# Refining a minibinder against a peptidase

The target is a peptidase, or possibly one domain of it.

Target sequence: MSIVRRFKLAVDDFDVDHIGTLGSCHIEVVIYDTTEEMQDAMVRYGLPAHLARNSGGGFGHRIGKPYRGYLGIMRLALDTHLESVIIHECLHVAVRAAKWHYGVEELRLNEAKNGEREEVVAYYMQAFGWCLFNEVRRMGVIEEVA

Starting binder, 72 residues: MKIKLLVNELDAIRFEHGLTNQIDEDLSYEDEGISLAQVQKADEKDEPVEITEEDLAKVEDPEFRQLIIEHA

A model of the two together, with the target as the first chain:
């Protein structure tokens, strides 16, 4: 097994002007040494092999709405363009977090006027993205931009 | 008595208790009286996992056992 790091990534309750308090939630993050090891892990988790073998990273969860703030598992690999994968996967996390906030299985962004639901997604993406980039930079697993 | 939990609910309380939900070679829901195949089928069909008294007896940690019971 060549898991480099496994950790919890959480955001606490935070206030957003004109929206209110966005509730705490968290994900599991697993970082693998190679894309192949990560893809094998995705298959063990239940992703169809043809989808897993084309993945450079992924955020996965079970069917159903989020429960008790647990959103799912983000899987990353060190031999990828990690920063771009993180951006992509943090959007999936943010959508799942918004479903946690609203208590729904489906999120319809245009049901609230003034783009409120889109803003909830954006703020969760900012929170998870900021925390995750800080963690991976602290670990030294992100290459500095040349 | 049977306890019924959706897979996402089981995953949430497991992770809250400090257990990983990533399925590795040495990781198994079987330490909690539940087979991996049972969990994956339940998730695929969006059906509850049924946890029996025999399954609960295999759970060594009383705090985790209580978390499972609280969702009954």
């Amino acid at each position: 097994m060549s898991i480099v790091r496994r950790f919890k990534l959480a955001v606490d309750d935070f206030d957003v002007d004109h929206i209110g308090t966005l509730g705490s939630c968290h994900i599991e993050v697993v970082i693998y040494d190679t894309t192949e090891e990560m893809q094998d892990a995705m298959v063990r988790y239940g992703l169809p092999a043809h989808l897993a073998r084309n993945s450079g990273g992924g955020f996965g969860h079970r069917i159903g709405k989020p429960y008790r703030g647990y959103l799912g598992i983000m899987r990353l690999a060190l031999d990828t363009h990690l920063e771009s994968v993180i951006i992509h996967e943090c959007l999936h996390v943010a959508v799942r977090a918004a479903k946690w906030h609203y208590g729904v299985e489906e999120l319809r962004l245009n049901e609230a006027k003034n783009g409120e639901r889109e803003e909830v997604v954006a703020y969760y993406m900012q929170a998870f993205g900021w925390c995750l980039f800080n963690e991976v930079r602290r670990m030294g697993v992100i290459e500095e931009v040349a | 008595m049977k306890i019924k939990l959706l897979v996402n609910e089981l995953d949430a309380i497991r992770f809250e208790h400090g257990l990983t939900n990533q399925i590795d070679e040495d990781l198994s829901y079987e330490d909690e009286g539940i087979s991996l195949a049972q969990v994956q089928k339940a998730d695929e069909k969006d059906e509850p996992v049924e946890i029996t008294e025999e399954d609960l007896a295999k759970v060594e940690d009383p705090e985790f056992r209580q978390l499972i019971i609280e969702h009954a």

The site spans target strands (including R5, R6, E28 and R75), a helix (R44, Y45) and a loop region (R62 to Y70). It is rich in arginine and tyrosine.

All structures and binding changes here are computed by a model, not measured. Each round alters the template, the best design so far. Residues belong to the binder unless marked as the target's.

## Round 1: N8M, E9R, D24S

Problem: Do these replacements make a better predicted binder?

Solution: No, a far worse one, with no reliable pose. In the template, N8 hydrogen-bonds to target K65's backbone, E9 rests on target Y67, and D24 forms salt bridges with target R6 and R44. Losing two acids and adding an arginine may suit this basic site poorly.

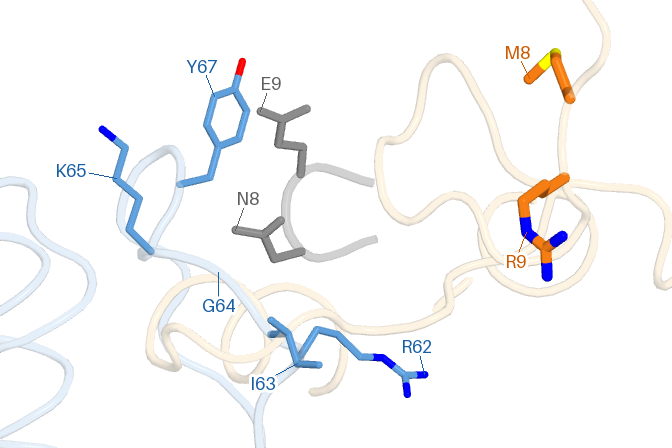
N8M and E9R, laid onto the earlier pose near target K65 and Y67, with old side chains gray, new ones orange and target residues blue. In every panel, a dashed line is a polar contact in that particular model; a bond that most other predictions lack is treated as absent in the text.

## Round 2: G18L, Q22E

Problem: After these replacements, how well is the binder predicted to bind?

Solution: Far better, and this becomes the template. In helix 1, L18 packs against target R6, where glycine made no lasting contact. E22 gives up glutamine's hydrogen bonds to target A41 and R75, while nearby D24 and E25 gain backbone bonds to target I3 and R6. Either replacement could be responsible.

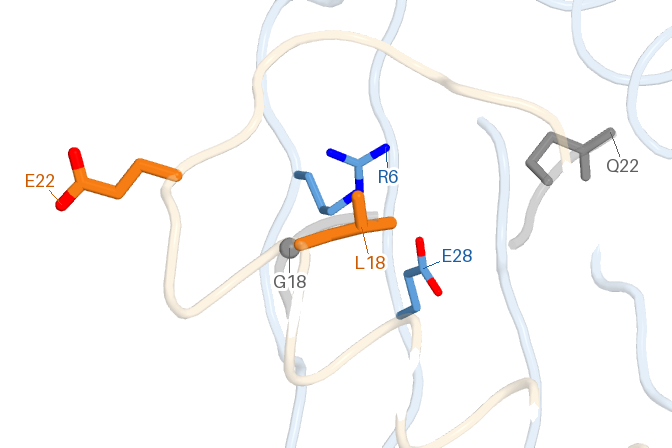
G18L and Q22E near target R6 and E28, with the old binder laid onto the new pose.

## Round 3: N8V, D24L, Q40H

Problem: How does predicted binding shift, if at all, with this variant?

Solution: It shifts sharply downward, leaving no dependable pose. N8 had hydrogen-bonded to the backbone of target G64 and K65, D24 to that of target I3, and Q40 to that of target G46. Valine lacks asparagine's amide, one possible cause.

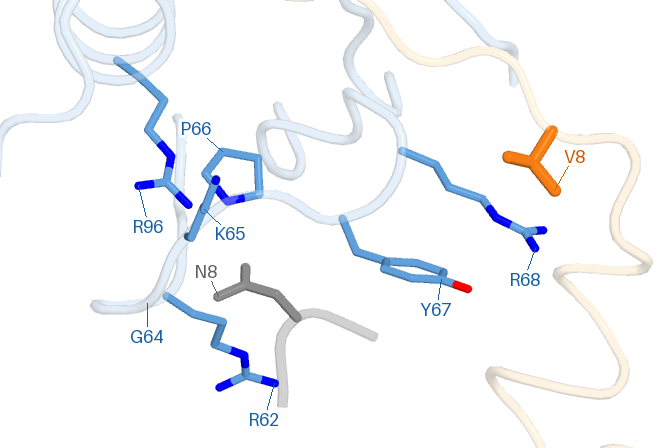
N8V, laid onto the earlier pose near target G64 and K65.

## Round 4: H17F, D24L, E32L

Problem: Does this trio improve predicted binding?

Solution: Yes, and it becomes the template. Loop residue L24 keeps the backbone bond to target I3 and adds hydrophobic packing against it. Positions 17 and 32 make no steady target contact before or after. Elsewhere, R14 gains a salt bridge with target E28. Leucine's packing plausibly helps, though it is not tested alone.

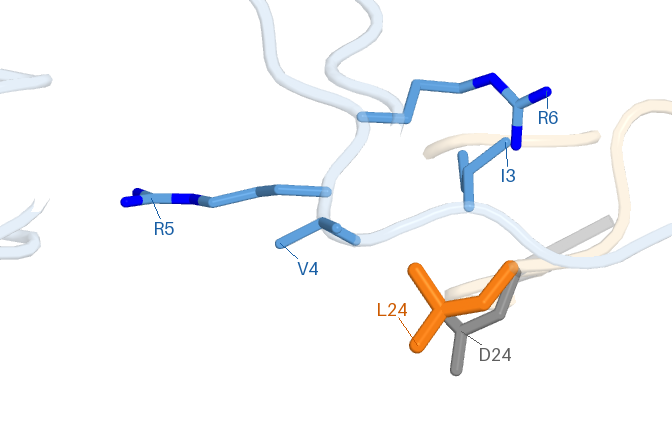
D24L beside target I3 and R5.

## Round 5: E9W, E44K

Problem: After this pair, how well is the binder expected to bind?

Solution: Far less well, and the model finds no convincing pose. E9 had leaned on target Y67, and E44 in helix 2 had grazed target I63. Tryptophan's bulk or the added positive charge may be at fault.

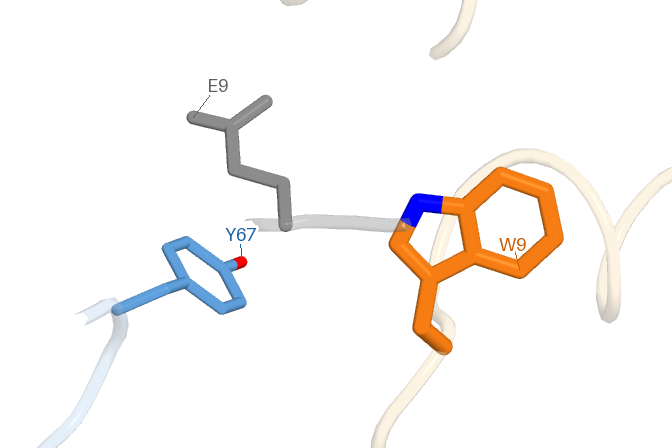
E9W, laid onto the earlier pose beside target Y67.

## Round 6: V7M, L24F

Problem: Which way, if any, does computed binding move?

Solution: Steeply downward. M7 packs on target R62 as valine did, but F24 only brushes target S2 and I3, losing leucine's packing and backbone bond. The rigid ring may fit this spot poorly.

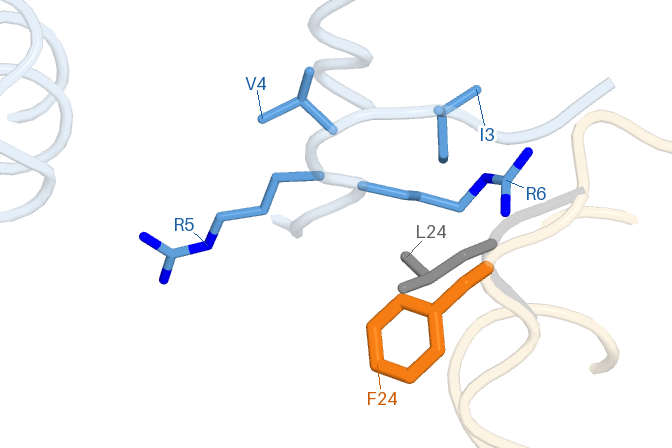
L24F near target I3 and R5.

## Round 7: V7P, D26E

Problem: Do these replacements give a better modelled binder?

Solution: Yes, and both enter the template. P7, early in helix 1, still packs on target R62. In the loop, E26 keeps contact with target I3 and Y32, trades aspartate's salt bridge with target R6 for one with target R75, and reaches target A41 and R44. Its extra length may help, though proline could contribute too.

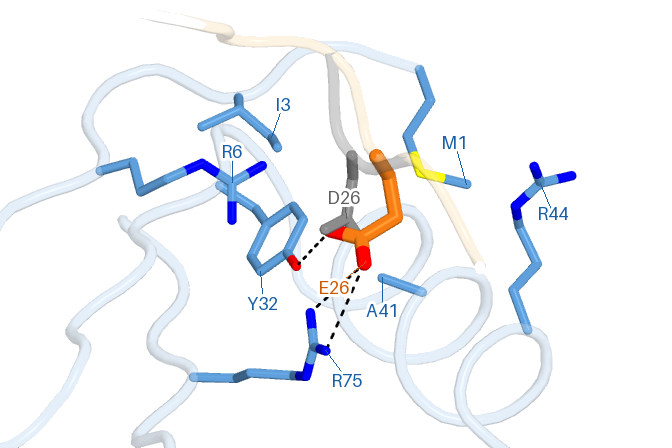
D26E among target R6, Y32, R44 and R75.

## Round 8: L6P, I23L

Problem: With these replacements, how does the binder fare in prediction?

Solution: Less well than before. Position 6 has no lasting target contact either way, and L23 keeps isoleucine's backbone bond to target R6. The contacts leave the decline unexplained.

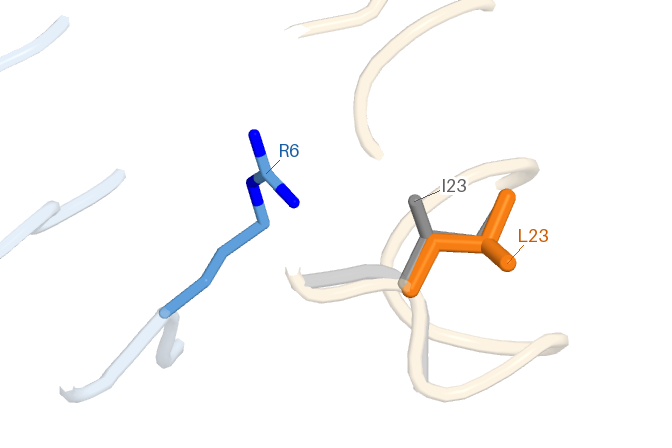
I23L beside target R6.

## Round 9: I23L, E25D

Problem: Can you tell how predicted binding shifts here?

Solution: It shifts downward. Both loop positions retain their backbone bonds to target R6, so the contacts offer no clear reason.

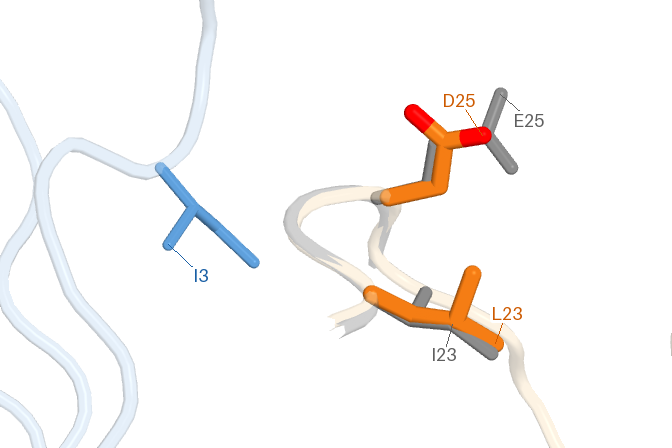
I23L and E25D near target I3.

## Round 10: I23P, E25D

Problem: Does this pair strengthen predicted binding?

Solution: No, it weakens it. Both backbone bonds to target R6 disappear, as does L24's packing on target I3 and R5. Proline has no backbone NH and restricts the chain, which may displace the loop.

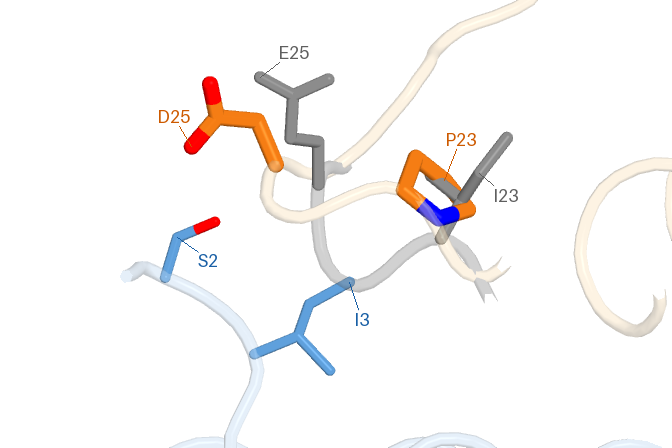
I23P and E25D near target S2 and I3.

## Round 11: L24F, S28A

Problem: After these replacements, how well should the binder bind in the model?

Solution: Less well. A28 packs on target R44, which serine only skimmed, but F24 loses leucine's close fit against target I3 and R5. This echoes round 6, again suggesting that phenylalanine fits poorly.

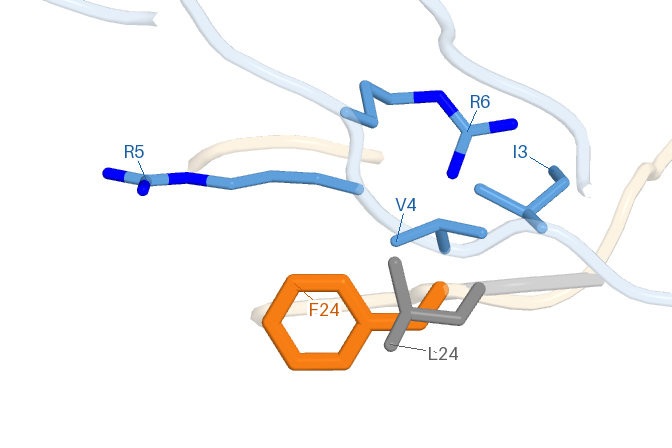
L24F beside target I3, R5 and R6.

## Round 12: E9A, I23L

Problem: How does expected binding shift, if at all?

Solution: It hardly shifts, so the template stays. A9 still rests on target Y67, and L23 still bonds to target R6. I23L appears tolerable, which casts suspicion on its partners in rounds 8 and 9, L6P and E25D.

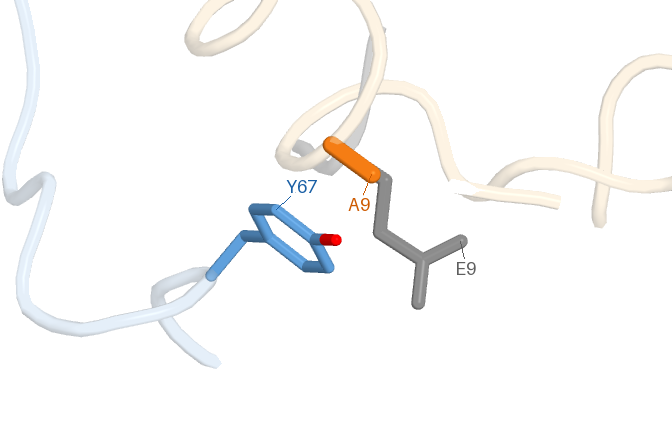
E9A beside target Y67.

## Round 13: P7L, E9A, D43Q

Problem: Does this trio make a better predicted binder?

Solution: No, a worse one. L7 and A9 keep their packing on target R62 and Y67. In helix 2, neutral Q43 hydrogen-bonds to target R62 but loses aspartate's salt bridge there and its bond to target I63's backbone. The missing charge is a plausible cause.

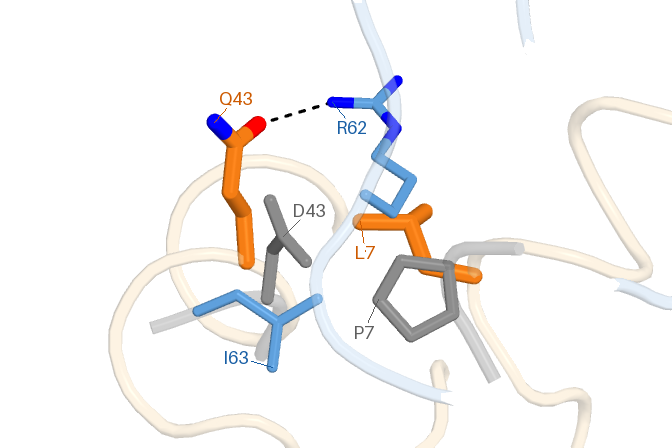
D43Q and P7L near target R62 and I63.

## Round 14: E9A, P62E

Problem: After this pair, how well is the binder predicted to bind?

Solution: About as well as before, and the template is unchanged. A9 preserves the contact with target Y67, while binder position 62, in helix 4, has no steady target contact either way. E9's charge seems dispensable.

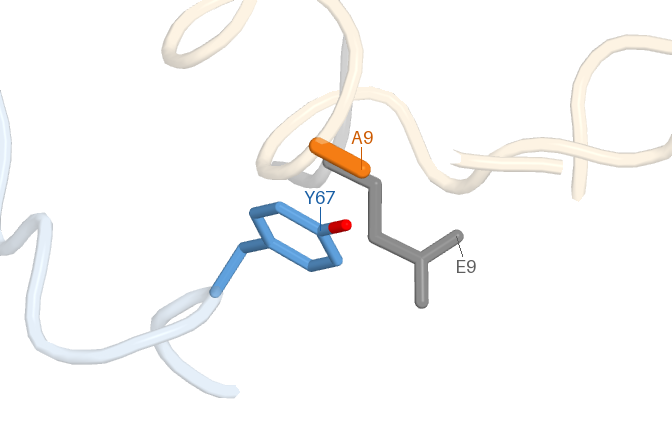
E9A next to target Y67.

## Round 15: P7V, L24I

Problem: What happens to modelled binding with this variant?

Solution: It falls sharply. V7 packs on target R62 as proline did. I24 makes a backbone bond to target I3 but loses leucine's packing on target I3 and R5. Branching nearer the backbone may spoil the fit, although losing proline could also matter.

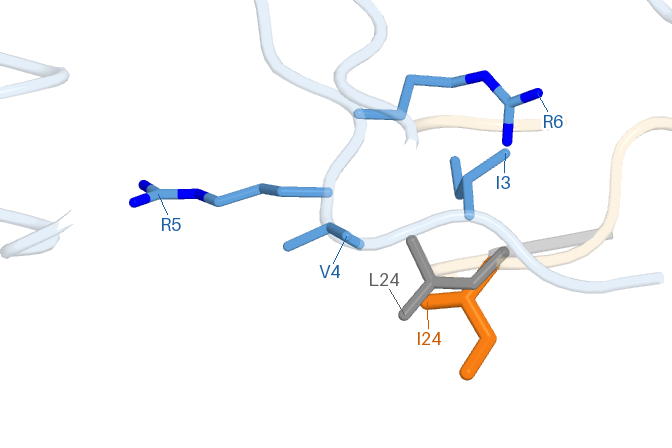
L24I near target I3 and R5.

## Round 16: E9M, I23Y, V39Y

Problem: Do these replacements improve computed binding?

Solution: No, they make it far worse. M9 stays on target Y67, and Y39 packs on target R62, which valine only grazed. However, Y23 loses the backbone bond to target R6, and L24's packing disappears. The new contact apparently cannot offset a disturbed loop.

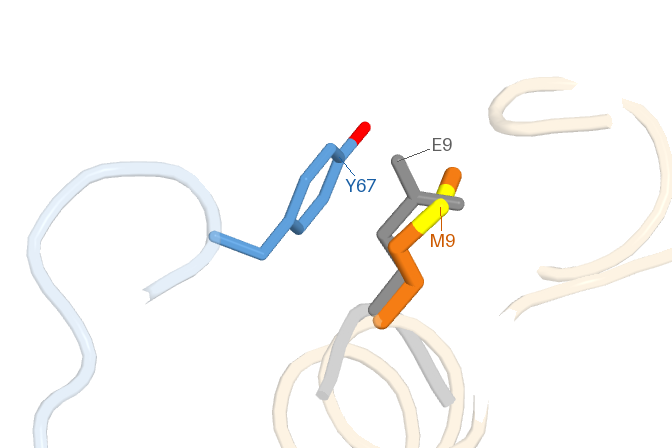
E9M beside target Y67.

## Round 17: E26R, D31E

Problem: With this pair, how well is the binder expected to bind?

Solution: Far less well. R26 loses glutamate's contacts and puts a positive charge near target R75, formerly its salt-bridge partner. E31 loses aspartate's salt bridge with target R44. Repulsion and the lost pairings probably both hurt.

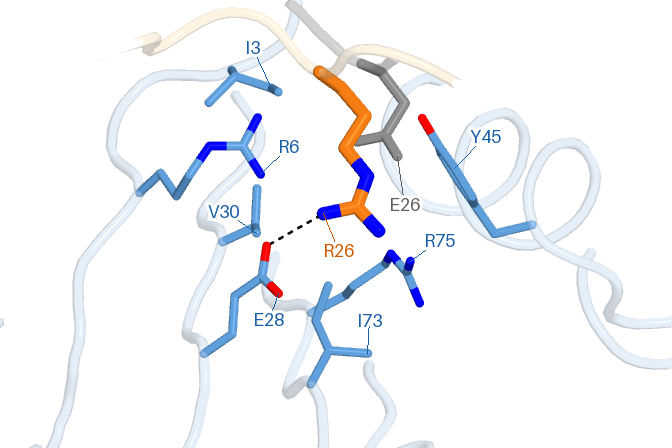
E26R near target R6, E28 and R75.

## Round 18: I23E, L36Y, D43V

Problem: Where does predicted binding go with these replacements?

Solution: Far downward, with no trustworthy pose. In the template, I23 bonds to target R6, L36 packs on target Y45, and D43 pairs with target R62. Valine cannot form that salt bridge, but any of the three could be to blame.

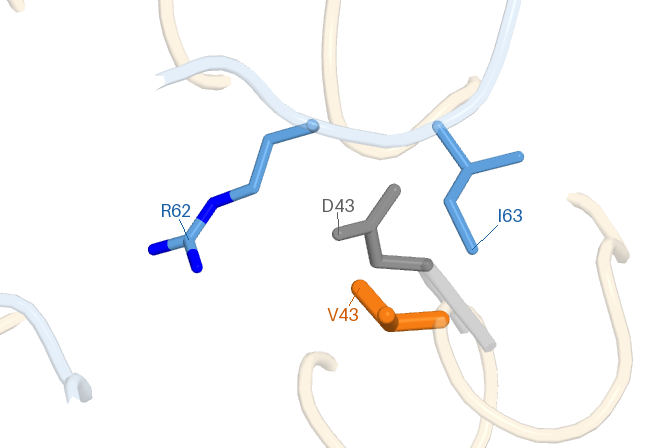
D43V near target R62 and I63.

## Round 19: P7W, F15V, L19F

Problem: Does this variant make a better predicted binder?

Solution: No, a far worse one, whose pose is uncertain. P7 had packed on target R62, L19 on target F7 and K8, and F15 across target R6, F7, K8, E28 and Y70. Valine probably cannot cover that patch, and the two new rings may crowd the interface.

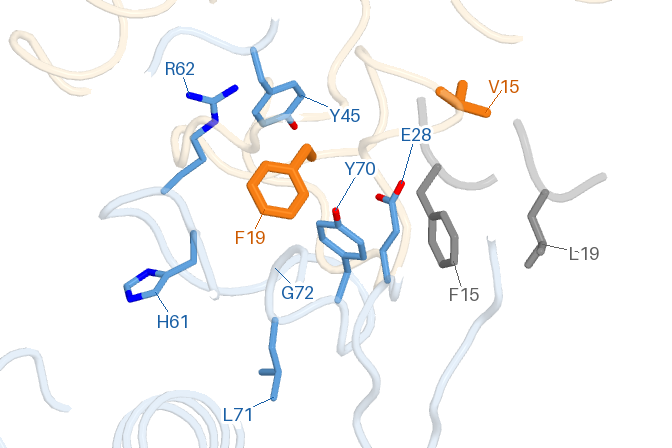
F15V and L19F, laid onto the earlier pose near target E28 and Y70.

## The best design

The best design comes from round 7 and carries V7P, H17F, G18L, Q22E, D24L, D26E and E32L. It has a confidently modelled interface and is predicted to bind far better than the start.

Final sequence: MKIKLLPNELDAIRFEFLLTNEILEELSYEDLGISLAQVQKADEKDEPVEITEEDLAKVEDPEFRQLIIEHA

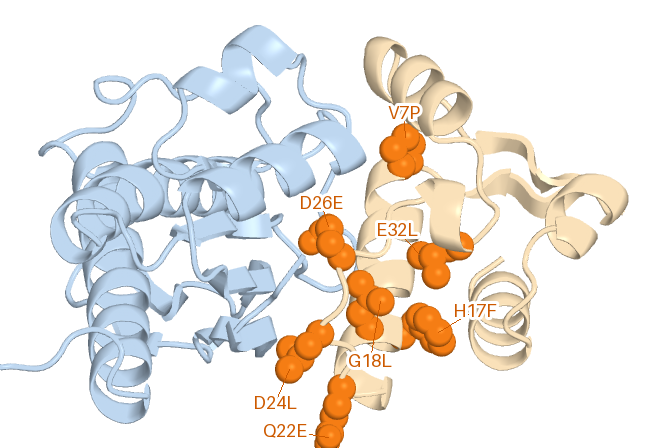
The final complex, with the target pale blue, the binder pale orange and side chains that differ from the start as orange spheres.

## What this target wants

Every round changes several residues, so preferences at single positions are inferences.

The predictions favor acids facing the target's arginines: D11 and D43 at target R62, E26 at target R75, and D31 at target R44. They favor a hydrophobic face on helix 1, with aromatic F15 flanked by L18 and L19 against target R6, F7 and K8. In the loop, they favor leucine at 24 on target I3 and R5, with I23 and E25 holding target R6 through their backbones. The best design also keeps compact P7 on target R62 and the amides N8 and Q40 bonded to target backbone. Position 9 accepts glutamate or alanine.

The predictions argue against adding positive charge near the target's arginines, removing the acid at 43, shortening E25 or shrinking F15. They also disfavor phenylalanine or isoleucine at 24, and proline or tyrosine at 23, all of which accompany a loss of the loop's packing.